Reshaping a nanobody against a dinoflagellate SUI1 domain

The binder covers a largely hydrophobic patch where strands, helices and loops meet on a SUI1 domain-containing protein from Dinophyceae. Charged side chains line its rim.

Target sequence: MDFAGFEGGGGFDKSDADSNKVHIRMQQRNGRKSWTTVAGFPESVRLPKTGTVLAVDFDKILRALKKTFKTNGVLIKDAEHGSVIQLQGDIRKEVAEFLIEVTAIITKDKVMVHGA

Starting nanobody sequence: EVQLVESGGGTVQPGGSLRLSCEVSGTISRIKNIGWDRQAPGKQRELVATIIKKVVPLYADSVKGRFAISRDKDKNTVYLEMNNLKPEDTAVYYCDVQTKSILSDDDPRSWGQGTQVTVSS

Predicted structure:
């Protein structure tokens, strides 16, 4: 029996449906500082009619998030979780709305906002 | 009701560069995406690059790192900078606009007459 699930998969054995979703979480450092993280945002988009695959420019998304919410942020590349966006503050709902409405490449049903 | 005028095509040698322009006019308030398609002889038209809501550029893998799409906010003009051109890039390039999500199967896109790009030695 393996331990603690997959270090690399983040729950592929447990919840295949959740592996296809964008996960937005808050991490509390202390009583006043927090971070919002976005994991699982698509690295590419497949167009349904033609099957064409288009690559997503994460640096542009990060820049737009930082400007819109007037906060700091970084892009973390992780072989197991892909590109993870980390923003200062608890702005989970605002970030979810931005990703759905402004990027328009994911839908509300593909986004999980944890702890909200 | 949307008019698109492409320009900037021409003939270049492999490794060369071109800059395509698309001037957009008419009823533009509902436009969500502006992009570039290309169609080589005997091939299907393919989306090459698009800007979603002025913010997020997307690129086909075949042109990523070589092509750059941008907008001139003052002129409703979209550009495609094409660098390190290859013979496989030879096609008629069309500017297109969409009023719905890039993921929509409903395709209300409009495009112009196109501009020819030829890459040959």
């Amino acid at each position: 029996m393996d331990f603690a699930g997959f270090e690399g998969g983040g729950g592929f054995d447990k919840s295949d449906a959740d592996s296809n979703k964008v996960h937005i979480r808050m991490q509390q450092r202390n009583g006043r500082k927090s971070w919002t993280t976005v994991a699982g945002f698509p690295e590419s988009v497949r167009l349904p009619k033609t099957g064409t695959v288009l690559a997503v420019d994460f640096d542009k998304i990060l820049r737009a998030l930082k400007k819109t919410f007037k906060t700091n942020g970084v892009l973390i590349k992780d072989a197991e979780h892909g590109s993870v966006i980390q923003l200062q503050g608890d702005i989970r709902k605002e970030v979810a709305e931005f990703l759905i409405e402004v990027t328009a490449i994911i839908t509300k049903d593909k986004v999980m906002v944890h702890g909200a | 009701e949307v008019q698109l005028v492409e320009s900037g095509g021409g003939t270049v040698q492999p490794g060369g560069s071109l800059r395509l322009s698309c001037e957009v006019s008419g009823t533009i308030s509902r436009i969500k995406n502006i992009g570039w398609d290309r169609q080589a002889p005997g091939k299907q038209r393919e989306l090459v690059a698009t800007i979603i809501k002025k913010v997020v550029p997307l690129y086909a893998d075949s042109v990523k790192g070589r092509f750059a799409i941008s907008r001139d906010k003052d002129k409703n003009t979209v550009y495609l900078e094409m660098n390190n051109l290859k013979p496989e890039d030879t096609a008629v390039y069309y500017c297109d606009v969409q009023t719905k999500s890039i993921l929509s199967d409903d395709d209300p896109r409009s495009w112009g007459q196109g501009t020819q790009v030829t890459v040959s030695s």

Numbering runs sequentially along each chain and follows no antibody scheme. At the start, the binder's CDR2 loop lies along target L54 to I61 and reaches target E101 to T103, while its CDR3 loop meets target V45, L47, P48, A104 and I105. Every structure and every effect on binding here is computed, not measured. Each mutant is built on the running best and compared with it, and all substitutions are in the binder.

What is the predicted consequence of L58->D for binding? Decline, and a large one. In CDR2, binder L58 rests against target L54 and V56, whereas the mutant cannot be placed reliably on the target. Aspartate would put a charge among hydrophobic strand residues, which is probably too costly.

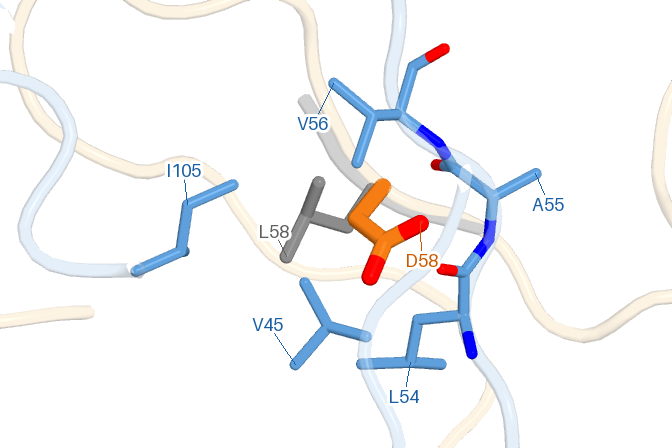
L58->D laid onto the earlier pose near target L54 and V56, with the old side chain gray, the new one orange and the target blue. In every panel, a dashed line is a polar contact in that particular model; the text counts only contacts that most of the models share.

Assuming a mutant with V56->K, L58->I and Y59->R were built, would it beat the running best? Probably not; it is predicted to fall far short. These CDR2 positions supply nonpolar contacts with target I61, T103, L54 and V56, and a backbone hydrogen bond to target A55. No trustworthy complex emerges. Lysine beside target I61 is a plausible culprit, but the effects cannot be separated.

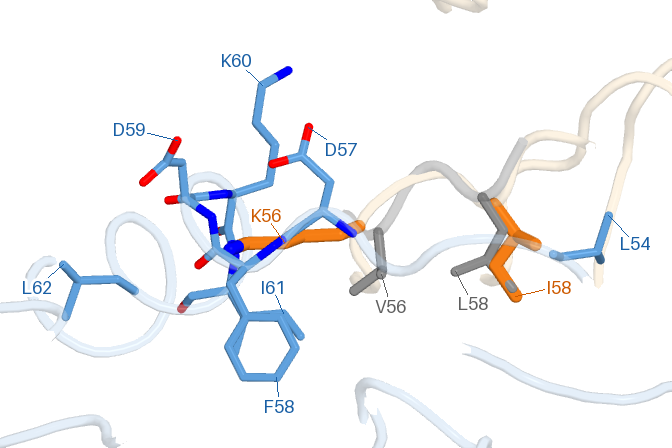
L58->I and V56->K laid onto the earlier pose near target L54, D57, K60 and I61.

Does V56->Y push the binder's affinity up or down? Down, and sharply, in the prediction. Binder V56 nestles against target I61 and T103, and with tyrosine there the binding mode becomes uncertain. The hydroxyl may lack a partner, or the ring may not fit with the loop as it stands.

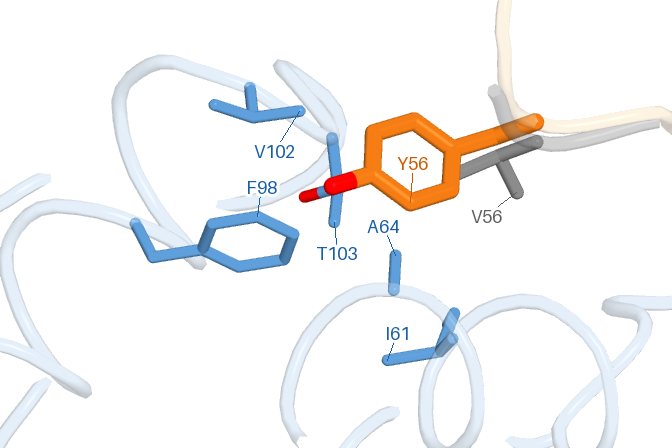
V56->Y laid onto the earlier pose near target I61, A64, F98, V102 and T103.

Could I52->Y, V56->S and L103->V together weaken the interaction? Yes, they are predicted to weaken it greatly. Binder I52 touches target T103, binder V56 meets target I61 and T103, and binder L103 in CDR3 lies against target V45 and I105. The mutant finds no convincing position. Smaller side chains at 56 and 103 may give up hydrophobic surface, though the tyrosine could also be responsible.

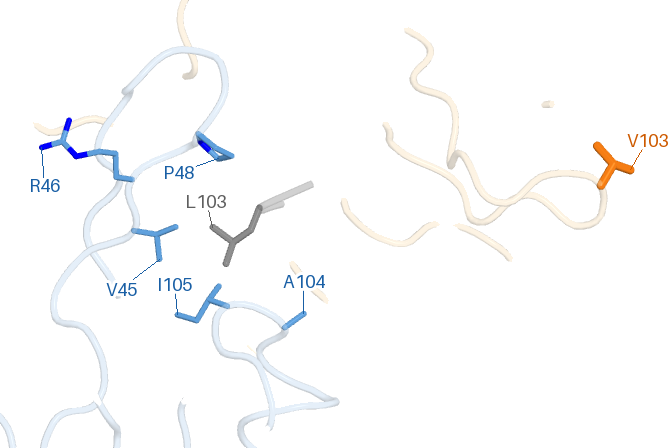
L103->V laid onto the earlier pose near target V45, P48 and I105.

Plainly put, do V55->P, V56->I and L58->R help or harm binding? They harm it badly, by the computation. Binder V55 touches target V102, extending the nonpolar surface made by binder V56 and L58, and no dependable pose remains once they change. Proline may distort the loop, and arginine, like aspartate before it, brings charge to a hydrophobic site.

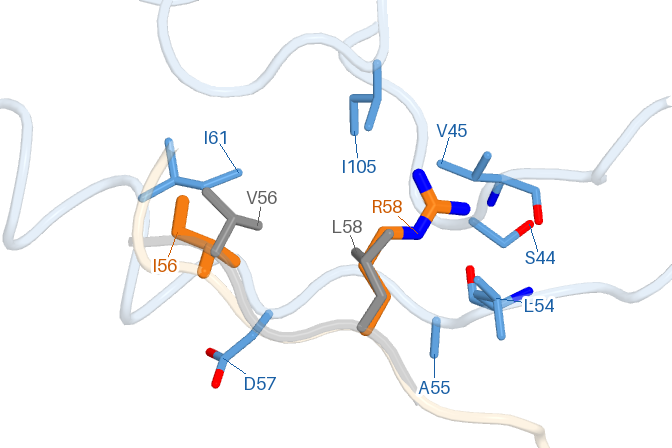
L58->R and V56->I laid onto the earlier pose near target V45, L54, I61 and I105.

What verdict describes the predicted effect of P57->Q on binding? Improvement. In CDR2, binder P57 leans on target D57 and K60. Glutamine keeps the K60 contact and forms a backbone-to-backbone hydrogen bond with target D57. Proline has no amide hydrogen to donate, so freeing the backbone likely explains the gain, even though binder I52 and K53 lose some packing. This mutant becomes the running best.

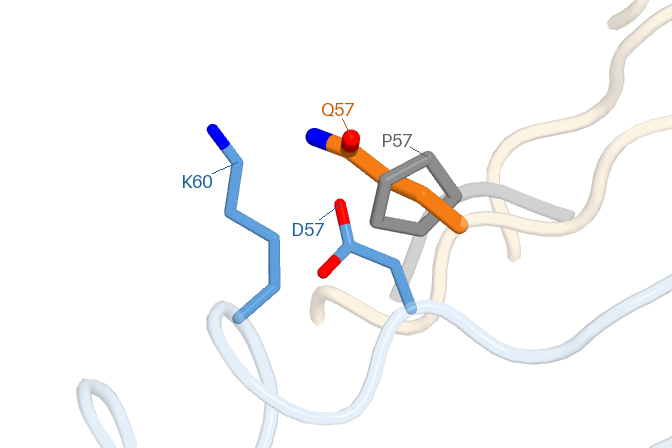
P57->Q beside target D57 and K60.

If Y59->I, Q98->R and T99->D were built in, would the mutant outdo the running best? Most likely, yes; its predicted binding is better. Binder I59 keeps tyrosine's backbone bond to target A55, and CDR3 positions 98 and 99 make no lasting target contact before or after. In the framework, binder D61 gains a backbone bond to target V53, and binder L47 meets target L47. The benefit may be indirect and cannot be assigned to one substitution. All three carry forward.

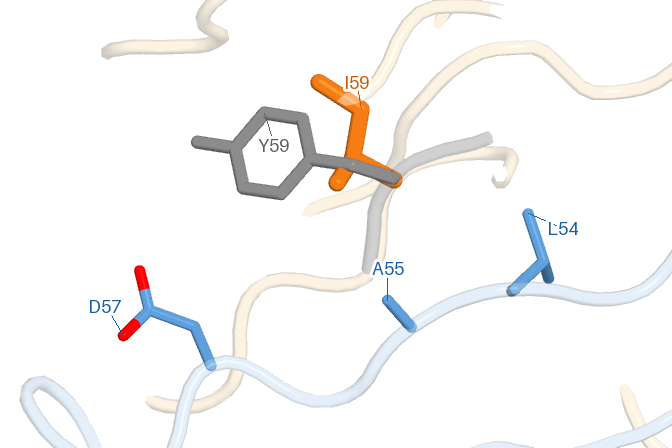
Y59->I beside target L54, A55 and D57.

Which way does I52->F move affinity, up or down? Steeply down, according to the model. In the running best, binder I52 in CDR2 only grazes target V102, T103 and I105. Phenylalanine might fill that space, yet the mutant has no reliable placement. The old contacts do not explain why.

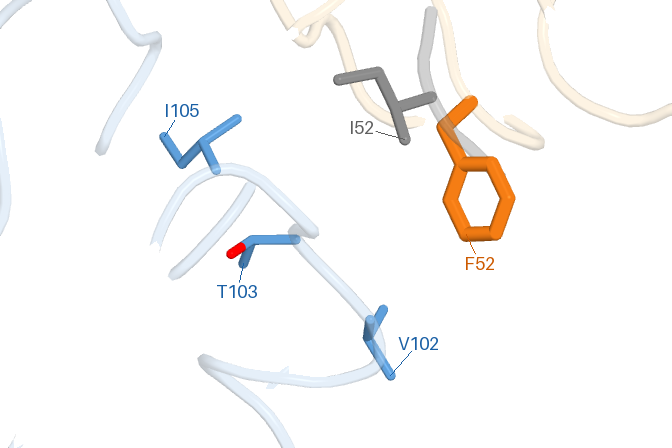
I52->F laid onto the earlier pose near target V102, T103 and I105.

Could I52->F, V56->F and K100->R weaken the interaction? Unlikely; it is predicted to stay similar. Binder F52 now settles against target V102, T103 and A104. Binder F56 keeps valine's partners and adds target F41, V56, A104 and I105. In CDR3, binder R100 hydrogen-bonds to the backbone of target I100 and T103, where lysine had no stable contact. The company F52 keeps seems to matter, but the added contacts bring no net gain, and the running best stands.

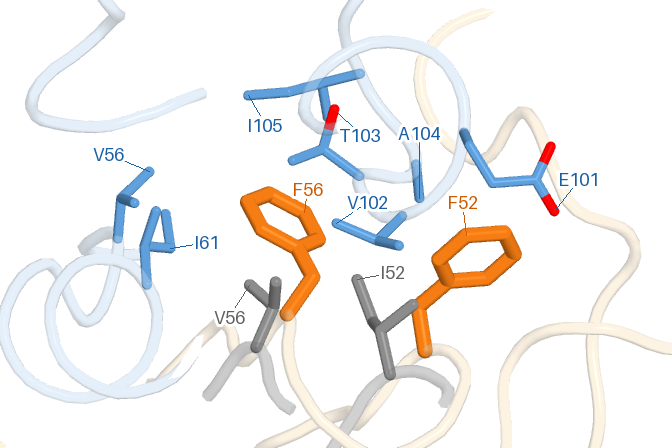
V56->F and I52->F among target V56, I61, V102, T103, A104 and I105.

Do I52->F, K100->R and D106->P help the binder or harm it? They are predicted to harm it severely. Neither K100 nor D106 in the binder's CDR3 holds the target steadily beforehand, and the mutant yields no credible complex. Binder F52 again lacks F56 beside it, which may be the trouble, although proline could also disturb CDR3.

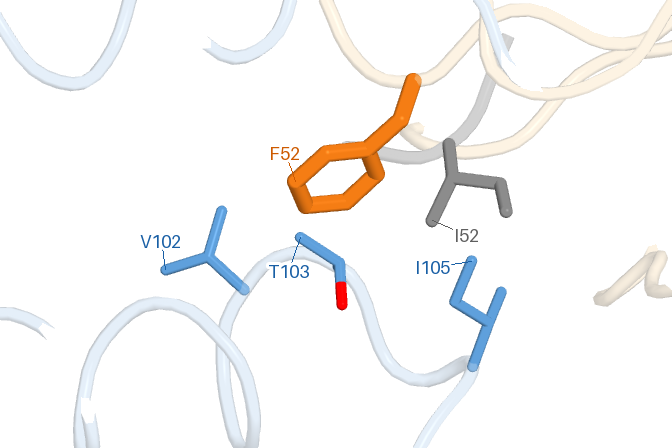
I52->F laid onto the earlier pose near target V102, T103 and I105.

What do K53->L, L58->M and S104->A mean for predicted binding? Decline, by a wide margin. Leucine at binder 53 still touches target V102 but loses lysine's hydrogen bond to the backbone of target E101. Binder M58 adds target V45, A55 and I105 to leucine's partners, while binder A104 gives up serine's faint touch on target P48. The lost hydrogen bond may contribute, and broader contact at 58 does not rescue the combination.

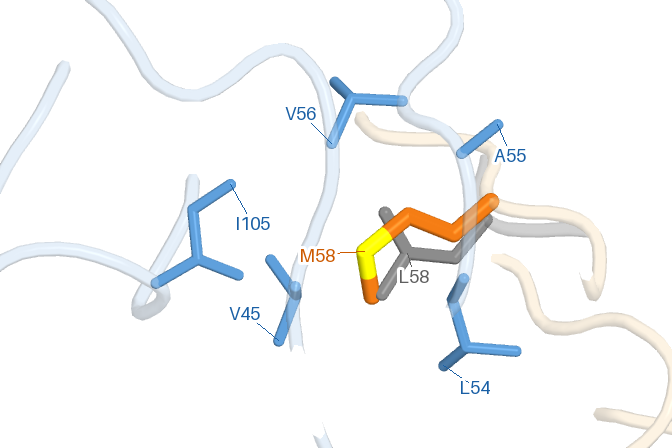
L58->M among target V45, L54, A55, V56 and I105.

Assuming the Q57->A mutant were made, would it beat the running best? Probably not; they are predicted to be even. Alanine retains the backbone bond to target D57 and rests on that residue instead of target K60. This supports the idea that the backbone matters more than the side chain here. The running best keeps Q57.

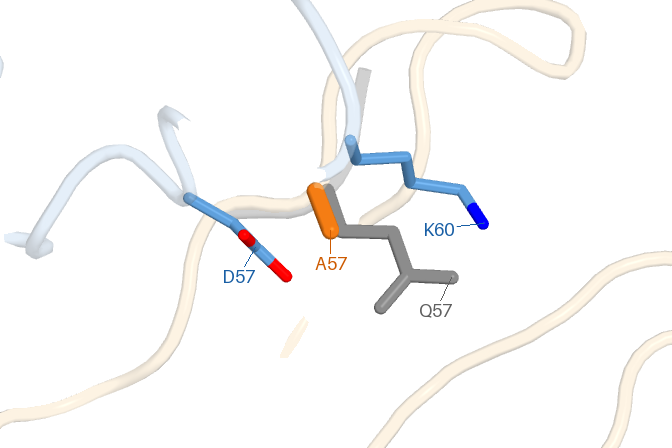
Q57->A beside target D57 and K60.

Would you expect K53->D, I59->M and D105->F to send affinity up or down? Down, the calculation says. Binder D53 loses the bond to the backbone of target E101 and puts a negative charge near that glutamate. Binder M59 preserves the backbone bond to target A55, while binder F105 drops aspartate's contact with target P48. Either loss could matter, and neither is isolated.

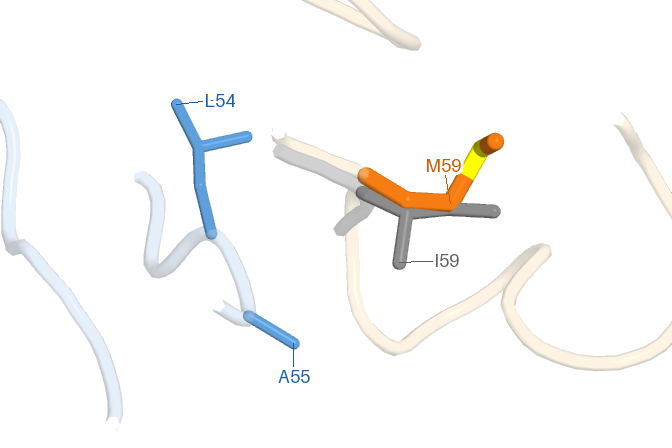
I59->M beside target L54 and A55.

Could I52->F, V56->F and Q57->A loosen the binder's hold? Unlikely; they are predicted to strengthen it. Binder F52 lies against target V102, T103 and A104, and binder F56 reaches beyond valine's partners to target F41, V56 and I105. Binder A57 keeps the backbone bond to target D57 and the contact with target K60. The rings may fill the hydrophobic patch together, perhaps helped by a small neighbor, but no substitution earns the credit alone. This mutant is the new running best.

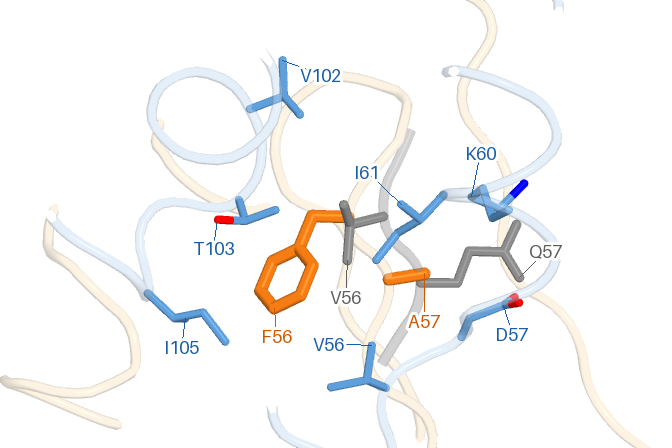
V56->F and Q57->A among target V56, D57, K60, I61, T103 and I105.

Simply put, does K100->R help or harm binding? It helps, in the prediction. Lysine at this CDR3 position makes no persistent contact, whereas arginine hydrogen-bonds to the backbone of target I100 and T103 and lies against target A104. Its guanidinium group can bridge several carbonyls, which probably outweighs binder D106 losing its bonds to target T50. The substitution carries forward.

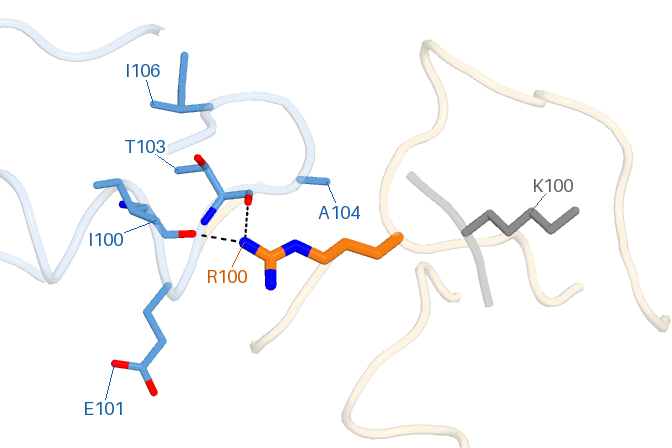
K100->R near target I100, E101, T103 and A104, with the old binder laid onto the new pose.

Which word sums up the modelled effect of D106->P on binding? Decline, a steep one. In the running best, binder D106 touches target L47, P48 and K49 and hydrogen-bonds to the K49 backbone. Proline holds none of these, and binder R100 loses its hydrogen bonds too. That suggests the rigid ring reshapes CDR3 beyond the substituted position.

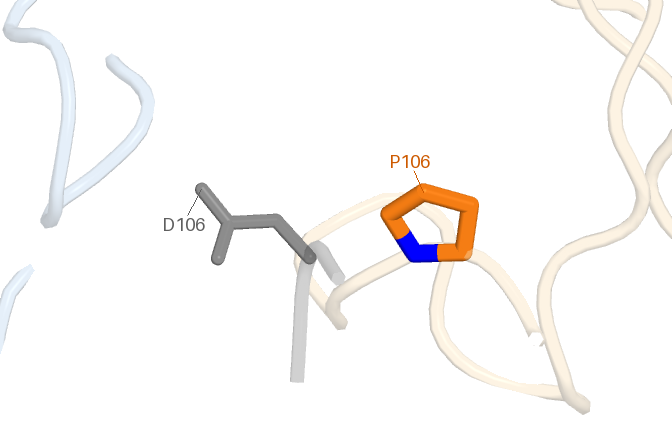
D106->P with the old binder laid onto the new pose and no target residue close enough to draw.

Were the S101->G mutant built, would it surpass the running best? Probably not; it is predicted to fall short. Binder S101 in CDR3 merely brushes target A104, and glycine makes no lasting contact. Binder F56 also loses target A104, and binder D61 loses its backbone bond to target V53. Serine may help hold the loop in a shape that flexible glycine does not maintain.

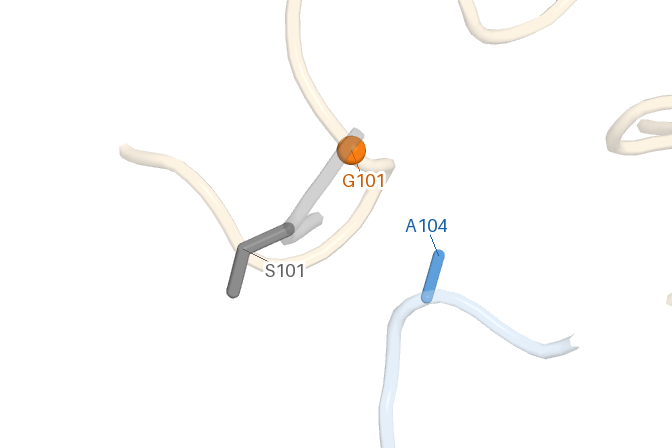
S101->G near target A104.

The overall best carries I52->F, V56->F, P57->A, Y59->I, Q98->R, T99->D and K100->R. It is predicted to bind far better than the starting nanobody, and its interface is modelled with confidence.

Final sequence: EVQLVESGGGTVQPGGSLRLSCEVSGTISRIKNIGWDRQAPGKQRELVATIFKKVFALIADSVKGRFAISRDKDKNTVYLEMNNLKPEDTAVYYCDVRDRSILSDDDPRSWGQGTQVTVSS

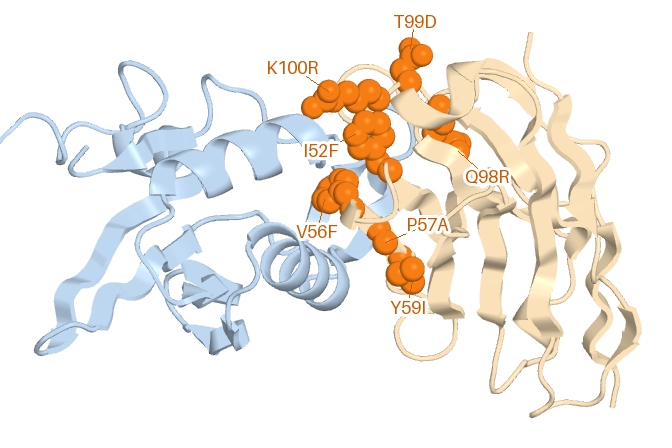
The final complex, with the target pale blue, the binder pale orange and side chains that differ from the start as orange spheres.

The predictions favor a hydrophobic center, with binder F52 and F56 together covering target I61 and V102 to I105, supported by binder V55, L58 and L103. They also favor backbone hydrogen bonds from binder 57, 59 and 61 to target D57, A55 and V53, with alanine or glutamine preferred to proline at 57. At the rim, they favor binder R100 against the backbone of target I100 and T103, and binder D106 against the loop at target P48 and K49. The best model also has salt bridges from binder K53 to target E101 and from binder D107 to target K49.

The same predictions argue against charge at binder 58, tyrosine alone at 56, phenylalanine alone at 52, glycine at 101 and proline at 106. Replacing binder K53, or putting lysine or serine at 56, also looks risky, though those substitutions appear only in combinations.